An antibody Fv against a YolD-like family protein

A glutamate stands out on the strands of this YolD-like family protein, a negative charge among leucine, isoleucine and tyrosine side chains. All structures and outcomes described here are computed predictions, and none has been measured.

Target: MSRGMKKFLPFASLKEQALFLAEMQQQKKRVEKPTLSEDQCAEINRVLSEYTGETVLIYYYNRGFIKTHQAKIKKIDTLYKRLVFTDLTVSFTNLLHIEII

Starting Fv: VH: DVQLQESGPSLVKPSQTLSLTCSVTGDSISFKRWSWIRKFPGNRLEYMGYVLYYGITLYNPSLKSRISITRDTSKNQYYLDLNSVTTEDTATYYCANLNRGYWGQGTLVTVSA VL: DIVLTQSPATLSVTPGNSVSLSCRASQSVEDLLHWYQQKSHESPRLLIKAADKLMSGIPSRFSGSGSGTDFTLSINSVETEDFGMYFCQQSFALPYTFGGGTKLEIK

This is the structural model for those sequences.
């Protein structure tokens, strides 16, 4: 088992959960990129504006799949509109969820 | 103030599906992760899983394909379905938002013939 | 799964004295270790988030410390309302896991 669900998944740790990752078996069916509501965007912006170095949990869209990552943010790059982690960079347009954990 | 309340049957027969509802007041369920946790006799707590928007769910592998967590934002409720239960599923079930520390009062579900 | 081992299993204390409860993780959970109190017939109450962050509304006599694998919940000058079960919980890796609990009881 690696990753997956009736979605999903089991995983990596949340730092690596994702692994759960998994897979190789099973690329699940691709999904269309979700459209965020204004309220969802406002919540994401609020979390980013309040960030002071805590570990976050994110969900993001990547090439047909919704993925998750858990780590401290190295840089909130407002110029290029992305979150930079140690081994991952996520464009704001692909960020679906963030919460400080 | 945010309140969570579990509801559902207190007695379920083996092989049936355990179904519970969590009703949330004082906050919207729309943008947060909402979890189910259970406490077995003997005080052992087990994390069962959570639900988020877009059908995003995460389940404890120990429950495998038996568990389903769903939500209905129009009713501000989310749900637990646990299939094919046995007496080992007897526990107090809690709904919770772990990140904010909100827990329901808990509901004891006994699985017995 | 990450195993959290709490010790002692039971801790008897006279009100007014201070105590420390231990939680040890089977592997590093960084600072993603949380503490809960559960009194008889009540739901769990989050006391400390992320090892040392005291939750709003929790008395300042509670504090947390530690990182990695070894964590401590301290209660300075225990009050009668503090008796009950205490659990640690990690959110570093799925599945999230809880410790077995420490029962704090009156001596």
């Amino acid at each position: 088992m690696s990753r997956g669900m009736k979605k999903f998944l089991p995983f990596a740790s949340l730092k690596e959960q994702a692994l759960f990752l998994a897979e190789m078996q099973q690329q699940k069916k691709r999904v269309e990129k979700p459209t965020l509501s204004e309220d969802q965007c406002a919540e994401i912006n609020r979390v980013l504006s309040e960030y002071t170095g805590e570990t976050v949990l994110i969900y993001y869209y990547n090439r047909g799949f919704i993925k998750t990552h858990q780590a401290k943010i190295k840089k909130i790059d407002t110029l290029y509109k992305r979150l930079v982690f140690t081994d991952l960079t996520v464009s704001f347009t692909n960020l679906l969820h963030i919460e400080i954990i | 103030d945010v309140q969570l309340q579990e509801s559902g049957p207190s007695l379920v027969k083996p092989s049936q599906t355990l179904s519970l509802t969590c009703s949330v007041t004082g906050d919207s369920i729309s943008f947060k992760r909402w979890s189910w946790i259970r406490k077995f006799p003997g005080n052992r707590l087990e994390y069962m899983g959570y639900v988020l928007y877009y059908g995003i769910t995460l389940y404890n592998p120990s429950l495998k394909s038996r568990i389903s967590i769903t939500r209905d934002t129009s009713k501000n409720q989310y749900y637990l379905d646990l299939n094919s239960v046995t007496t080992e599923d007897t526990a107090t079930y809690y709904c919770a938002n772990l990140n904010r520390g909100y827990w329901g009062q808990g509901t004891l579900v006994t699985v017995s013939a | 799964d990450i195993v959290l081992t709490q010790s002692p299993a039971t801790l008897s204390v006279t009100p007014g004295n201070s105590v420390s409860l231990s939680c040890r993780a089977s592997q590093s959970v960084e600072d993603l270790l949380h503490w809960y109190q559960q009194k008889s017939h009540e739901s769990p109450r989050l006391l400390i988030k992320a090892a040392d962050k005291l939750m709003s509304g929790i008395p300042s006599r509670f504090s947390g410390s530690g990182s990695g694998t070894d964590f401590t919940l301290s209660i300075n000058s225990v009050e009668t309302e503090d008796f009950g079960m205490y659990f640690c919980q990690q959110s570093f890796a799925l599945p999230y896991t809880f410790g077995g609990g420490t029962k704090l009881e009156i001596k």

Numbering is sequential along each chain. The prefixes H: and L: mark the binder's heavy and light chains, and unprefixed residues belong to the target.

At the start, that glutamate, Glu99, forms a salt bridge with H:Arg33 and a hydrogen bond with H:Asn99. CDR-H2 reaches from Tyr59 and His97 to the loop around Pro34, while the light chain meets Thr55, Gln70 and Ile101. Each trial modifies the best design so far, the incumbent, and is compared with it.

Trial 1. Changing H:Leu52 to Phe, H:Leu58 to Gly and L:Asp31 to Glu is predicted to impair binding. The phenylalanine still lies against Tyr59 and His97, H:58 has no stable contact either way, and the longer L:Glu31 bonds to Thr55 and Lys72. However, the Fv shifts and H:Asn99 loses its hydrogen bond to Glu99, which may outweigh the gains. The starting design stays.

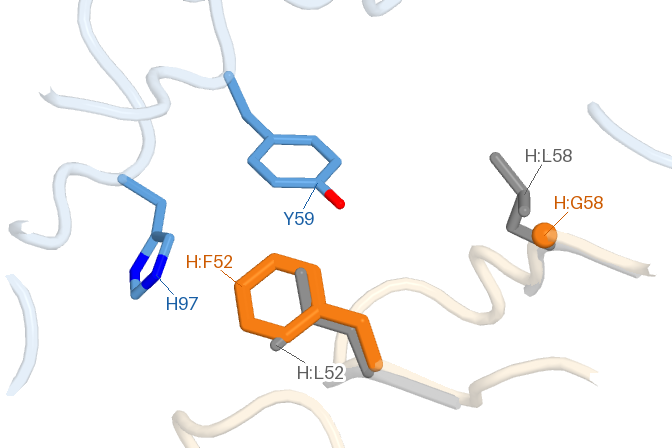
H:Leu52 to Phe and H:Leu58 to Gly with Tyr59 and His97, showing old side chains in gray, new ones in orange and target residues in blue. Each close-up shows one of several predicted models, with close polar atoms joined by dashes; only those that persist from model to model count as bonds in the text.

Trial 2. H:Tyr53 to Arg is predicted to improve binding and is carried forward. The CDR-H2 tyrosine rested on Leu96 and His97 and hydrogen-bonded to the Leu96 backbone, whereas arginine only grazes Ser37 and Gln40. These contacts do not explain the gain, though the accompanying shift may seat the Fv better.

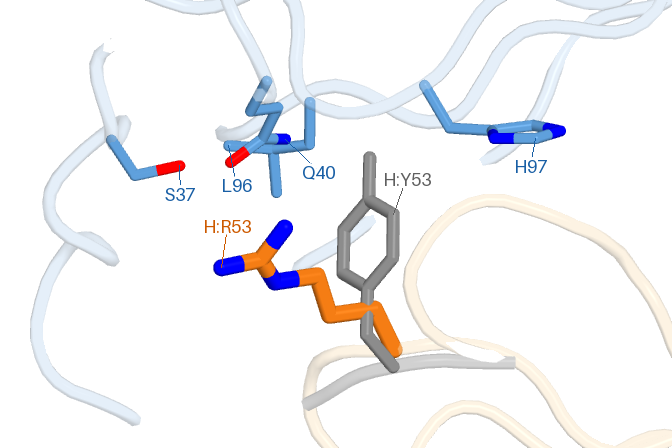
H:Tyr53 to Arg with Ser37, Gln40, Leu96 and His97.

Trial 3. Together, H:Leu52 to Met and L:Lys49 to Leu are predicted to impair binding severely. The variant cannot be placed reliably on the target, so its contacts are unknown. Leucine cannot reproduce the framework lysine's hydrogen bond to the Ile100 backbone, and flexible methionine may fit Tyr59 and His97 less snugly.

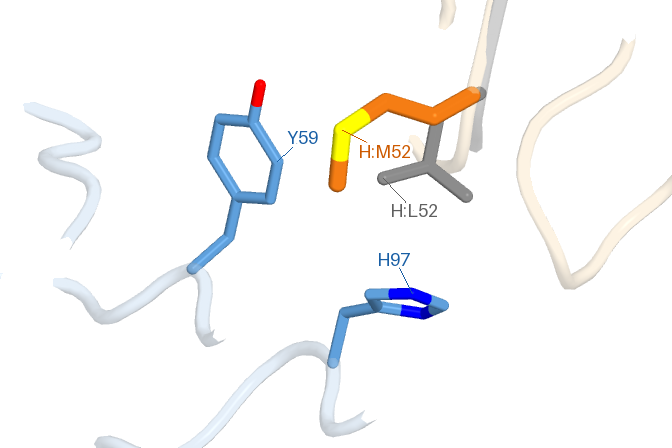
H:Leu52 to Met beside Tyr59 and His97.

Trial 4. H:Tyr54 to Asn, L:Met55 to Leu and L:Phe92 to Lys are predicted to impair binding greatly. The tyrosine lay against Pro34, Gln40 and Leu96 and hydrogen-bonded to Gln40; in the shifted complex, asparagine holds none of them. L:92 loses its backbone hydrogen bond to Gln70, while L:55 lacks a steady partner before and after. Uncovering the nonpolar Pro34 and Leu96 plausibly contributes.

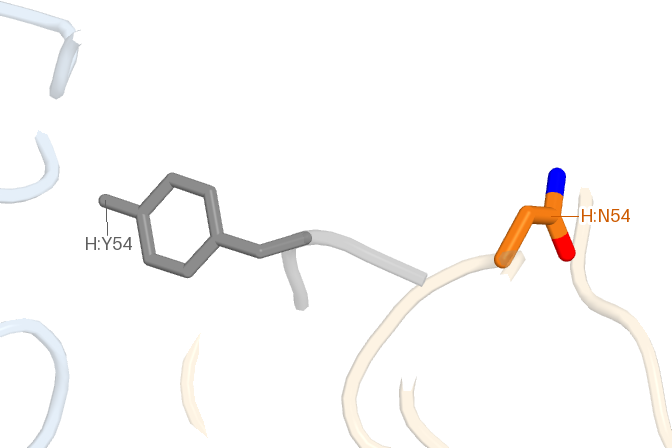
H:Tyr54 to Asn in close-up.

Trial 5. The combination of H:Arg33 to Glu, H:Leu52 to Lys and L:Phe92 to Leu is predicted to impair binding sharply. No dependable arrangement emerges. In the incumbent's geometry, an acid would replace the salt-bridge partner of Glu99 and a charge would intrude on Tyr59 and His97, both probably at a cost.

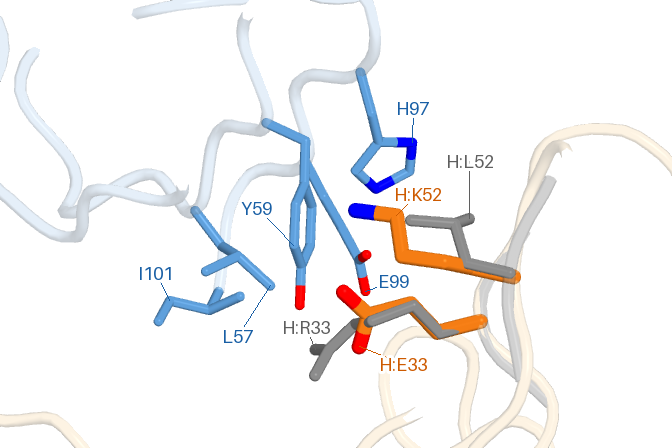
H:Arg33 to Glu and H:Leu52 to Lys with Leu57, Tyr59, His97 and Glu99.

Trial 6. On its own, H:Tyr54 to Glu is predicted to impair binding severely. The contacts with Pro34, Gln40 and Leu96 disappear and the Fv moves. This isolates the importance of H:54, where a carboxylate presumably prefers water to a largely nonpolar patch.

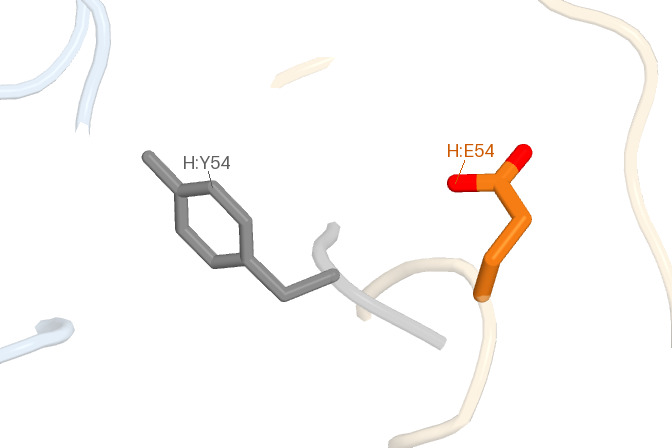
H:Tyr54 to Glu in close-up.

Trial 7. Pairing L:Leu32 to Ser with L:Phe92 to Tyr is predicted to impair binding greatly. The CDR-L1 leucine covered Thr55 and Ile101, a task for which serine may be too small and polar. The variant's placement is too uncertain to confirm this, and the added hydroxyl at L:92 could also matter.

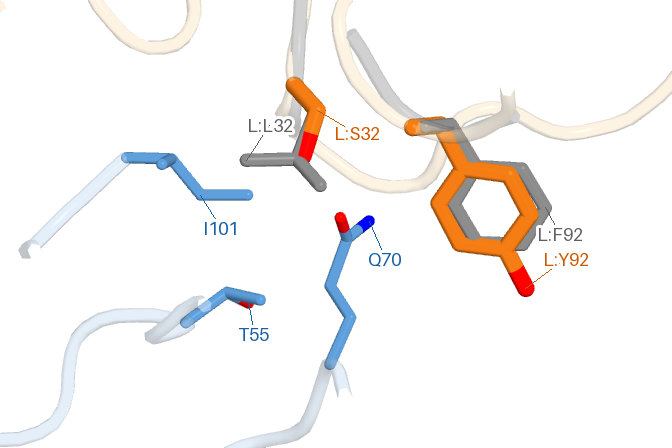
L:Leu32 to Ser and L:Phe92 to Tyr with Thr55, Gln70 and Ile101.

Trial 8. At the same positions, L:Leu32 to Phe and L:Phe92 to Asn are predicted to impair binding heavily. The new ring keeps Thr55 and Ile101 and reaches Gln70, but L:92 loses its backbone bond to that glutamine. As the Fv shifts, H:Tyr54 also loses its hydrogen bond to Gln40. Extra bulk at L:32 may displace the binder, though neither substitution is tested alone.

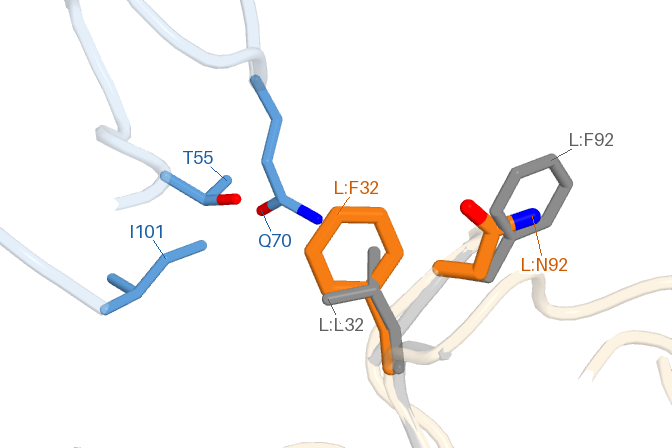
L:Leu32 to Phe and L:Phe92 to Asn with Thr55, Gln70 and Ile101.

Trial 9. H:Asn99 to Ser and L:Ser91 to Ile are predicted to improve binding, and both enter the incumbent. The smaller CDR-H3 residue keeps the hydrogen bond to Glu99 but gives up the one to the Ile100 backbone. L:91 trades a backbone bond to Gln70 for nonpolar contact with Ile101. The Fv resettles, bringing H:Thr57 to Gln26 and L:Gln27 to Leu14, and this wider footprint may offset the approach of H:Lys32 to the like-charged Arg46.

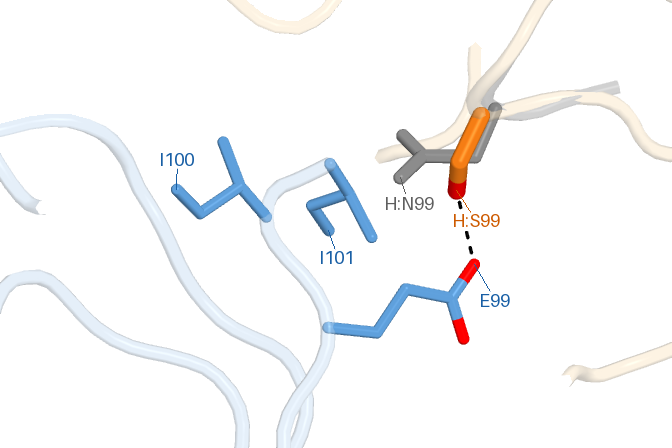
H:Asn99 to Ser with Glu99, Ile100 and Ile101.

Trial 10. In CDR-H1, H:Phe31 to Tyr, H:Lys32 to Tyr and H:Arg33 to Ile are predicted to impair binding severely. No trustworthy complex results. The phenylalanine touched Asp39, Gln40 and Glu43, and the lysine sat near Arg46. Removing the arginine's salt bridge to Glu99 is a likely cause, as in trial 5, but is not isolated.

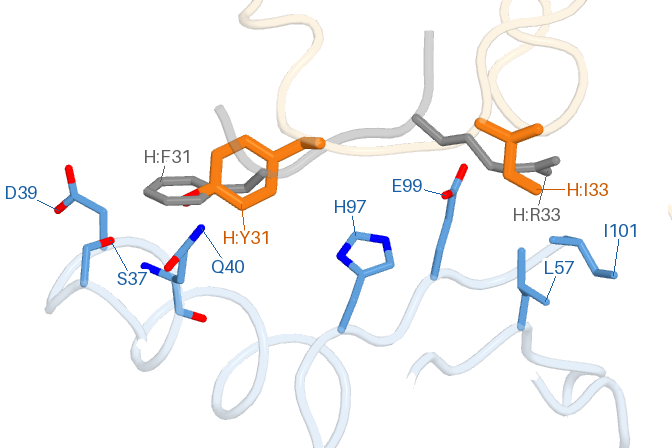
H:Phe31 to Tyr and H:Arg33 to Ile with Asp39, Gln40, Leu57 and Glu99.

Trial 11. Changing H:Thr57 to Lys, H:Ser99 to Asp and L:Glu30 to Arg is predicted to impair binding greatly. Aspartate puts a negative charge beside Glu99, where serine offered a hydrogen bond, and the reversal at L:30 removes a salt bridge to Lys15. The Fv shifts, and H:57 loses its backbone bond to Gln26. Mismatched charges probably account for much of the loss.

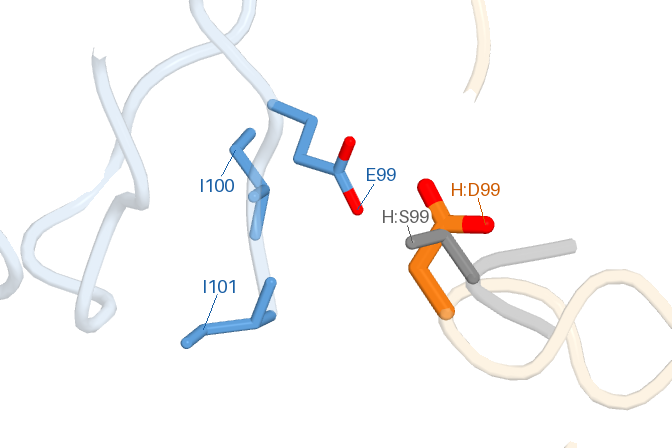
H:Ser99 to Asp with Glu99, Ile100 and Ile101.

Trial 12. H:Ser30 to Thr is predicted to leave binding about the same, and the incumbent stands. Neither residue engages the target steadily. Contacts gained elsewhere, from H:Phe31 to His97 and H:Tyr50 to Tyr59, bring no clear benefit.

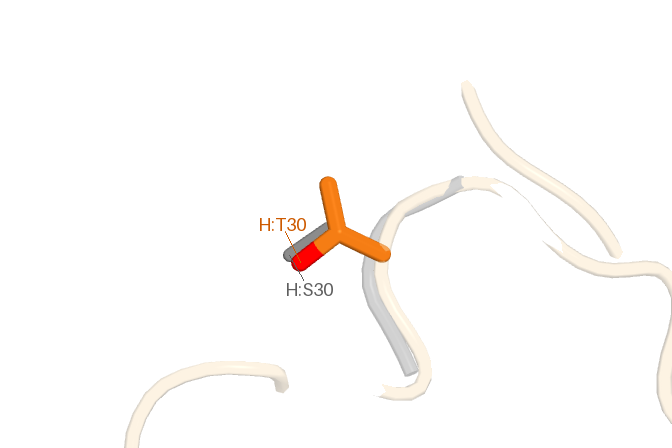
H:Ser30 to Thr in close-up.

Trial 13. Together, H:Phe31 to Gly, H:Arg53 to Asp and H:Tyr54 to Phe are predicted to improve binding, and all are kept. Glycine gives up the ring's contacts with Asp39, Gln40 and Glu43, and its backbone bonds to His97. Aspartate hydrogen-bonds to Gln40, as arginine did in the incumbent, suggesting that H:53 needs no particular charge. H:Phe54 loses the hydrogen bond to Gln40 but lies against Pro34, Leu36, Gln40 and Leu96. Elsewhere, H:Leu58 and H:Pro61 reach Leu21. Broader nonpolar burial may help, but the credit cannot be divided.

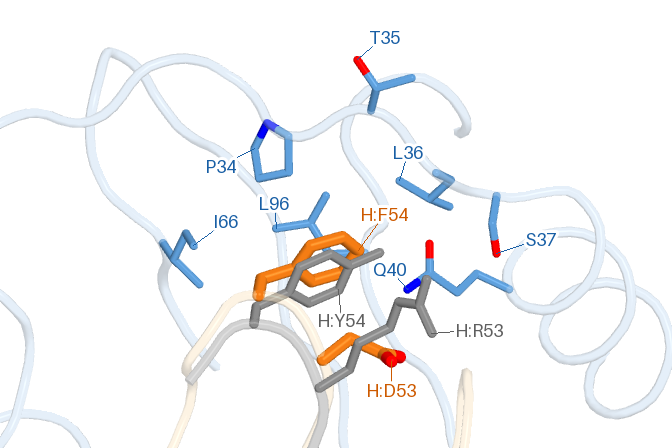
H:Tyr54 to Phe and H:Arg53 to Asp with Pro34, Leu36, Gln40 and Leu96.

Trial 14. With H:Leu58 to Tyr, L:Glu30 to Gln and L:Ile91 to Ser, binding is predicted to change little, so the incumbent remains. Heavy-chain contacts with Leu21 and the salt bridge to Lys15 are lost, as is the H:Ser99 hydrogen bond to Glu99. New hydrogen bonds to the target's backbone may compensate, joining L:Ser91 and L:His34 to Ile101, and H:Ser99 to Ile100.

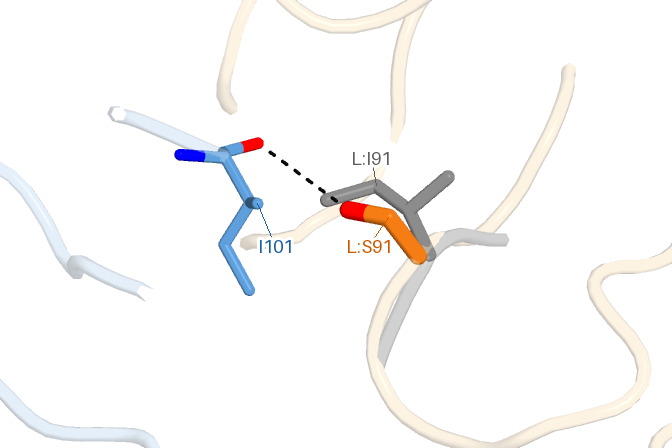
L:Ile91 to Ser beside Ile101.

Trial 15. H:Phe54 to Leu is predicted to leave binding essentially unchanged and is not adopted. Leucine retains Pro34 and Leu96 while releasing Leu36 and Gln40. Set beside the asparagine and glutamate variants, this suggests that nonpolar bulk matters here more than aromaticity.

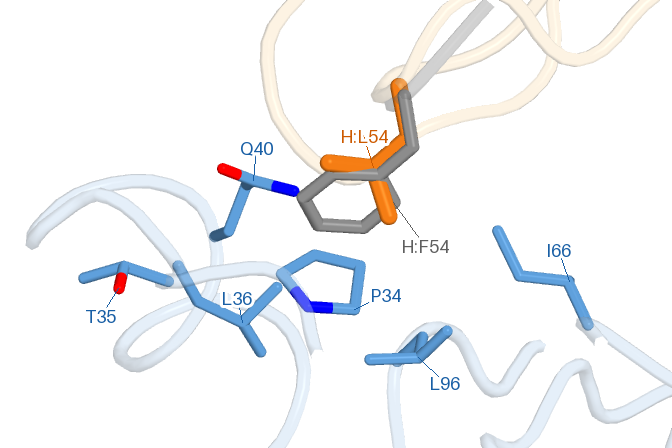
H:Phe54 to Leu with Pro34, Leu36, Gln40 and Leu96.

The best design is that of trial 13, predicted to bind far better than the start. It carries H:Phe31 to Gly, H:Tyr53 to Asp, H:Tyr54 to Phe, H:Asn99 to Ser and L:Ser91 to Ile.

Final Fv: VH: DVQLQESGPSLVKPSQTLSLTCSVTGDSISGKRWSWIRKFPGNRLEYMGYVLDFGITLYNPSLKSRISITRDTSKNQYYLDLNSVTTEDTATYYCANLSRGYWGQGTLVTVSA VL: DIVLTQSPATLSVTPGNSVSLSCRASQSVEDLLHWYQQKSHESPRLLIKAADKLMSGIPSRFSGSGSGTDFTLSINSVETEDFGMYFCQQIFALPYTFGGGTKLEIK

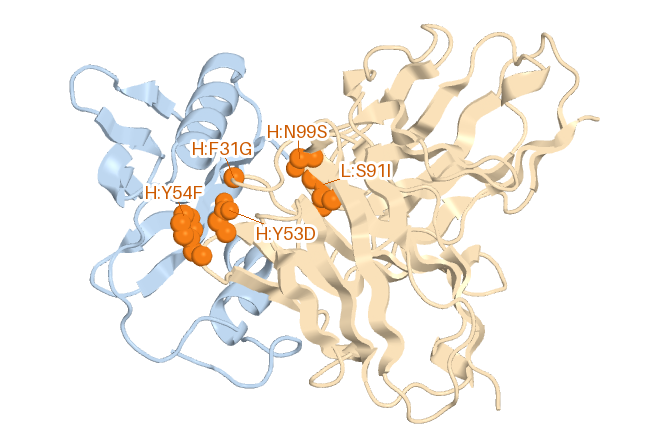
The final complex, with the target pale blue, the binder pale orange and side chains that differ from the start as orange spheres.

The predictions most clearly favor a sizeable hydrophobic side chain at H:54, covering Pro34 and Leu96, next to a polar residue of either charge at H:53, facing Gln40. Around Glu99 they favor arginine at H:33 and a small neutral hydrogen-bond donor at H:99. They also support keeping leucine at H:52 against Tyr59 and His97, leucine at L:32 against Thr55 and Ile101, lysine at L:49 and phenylalanine at L:92. Apart from H:53 and H:54, these preferences rest on combined substitutions. H:30 appears tolerant, H:31 can do without a side chain, and L:91 can meet Ile101 through either packing or a hydrogen bond. The changes to avoid are small polar or acidic residues at H:54, acids beside Glu99 and, more tentatively, a positive charge facing Lys15.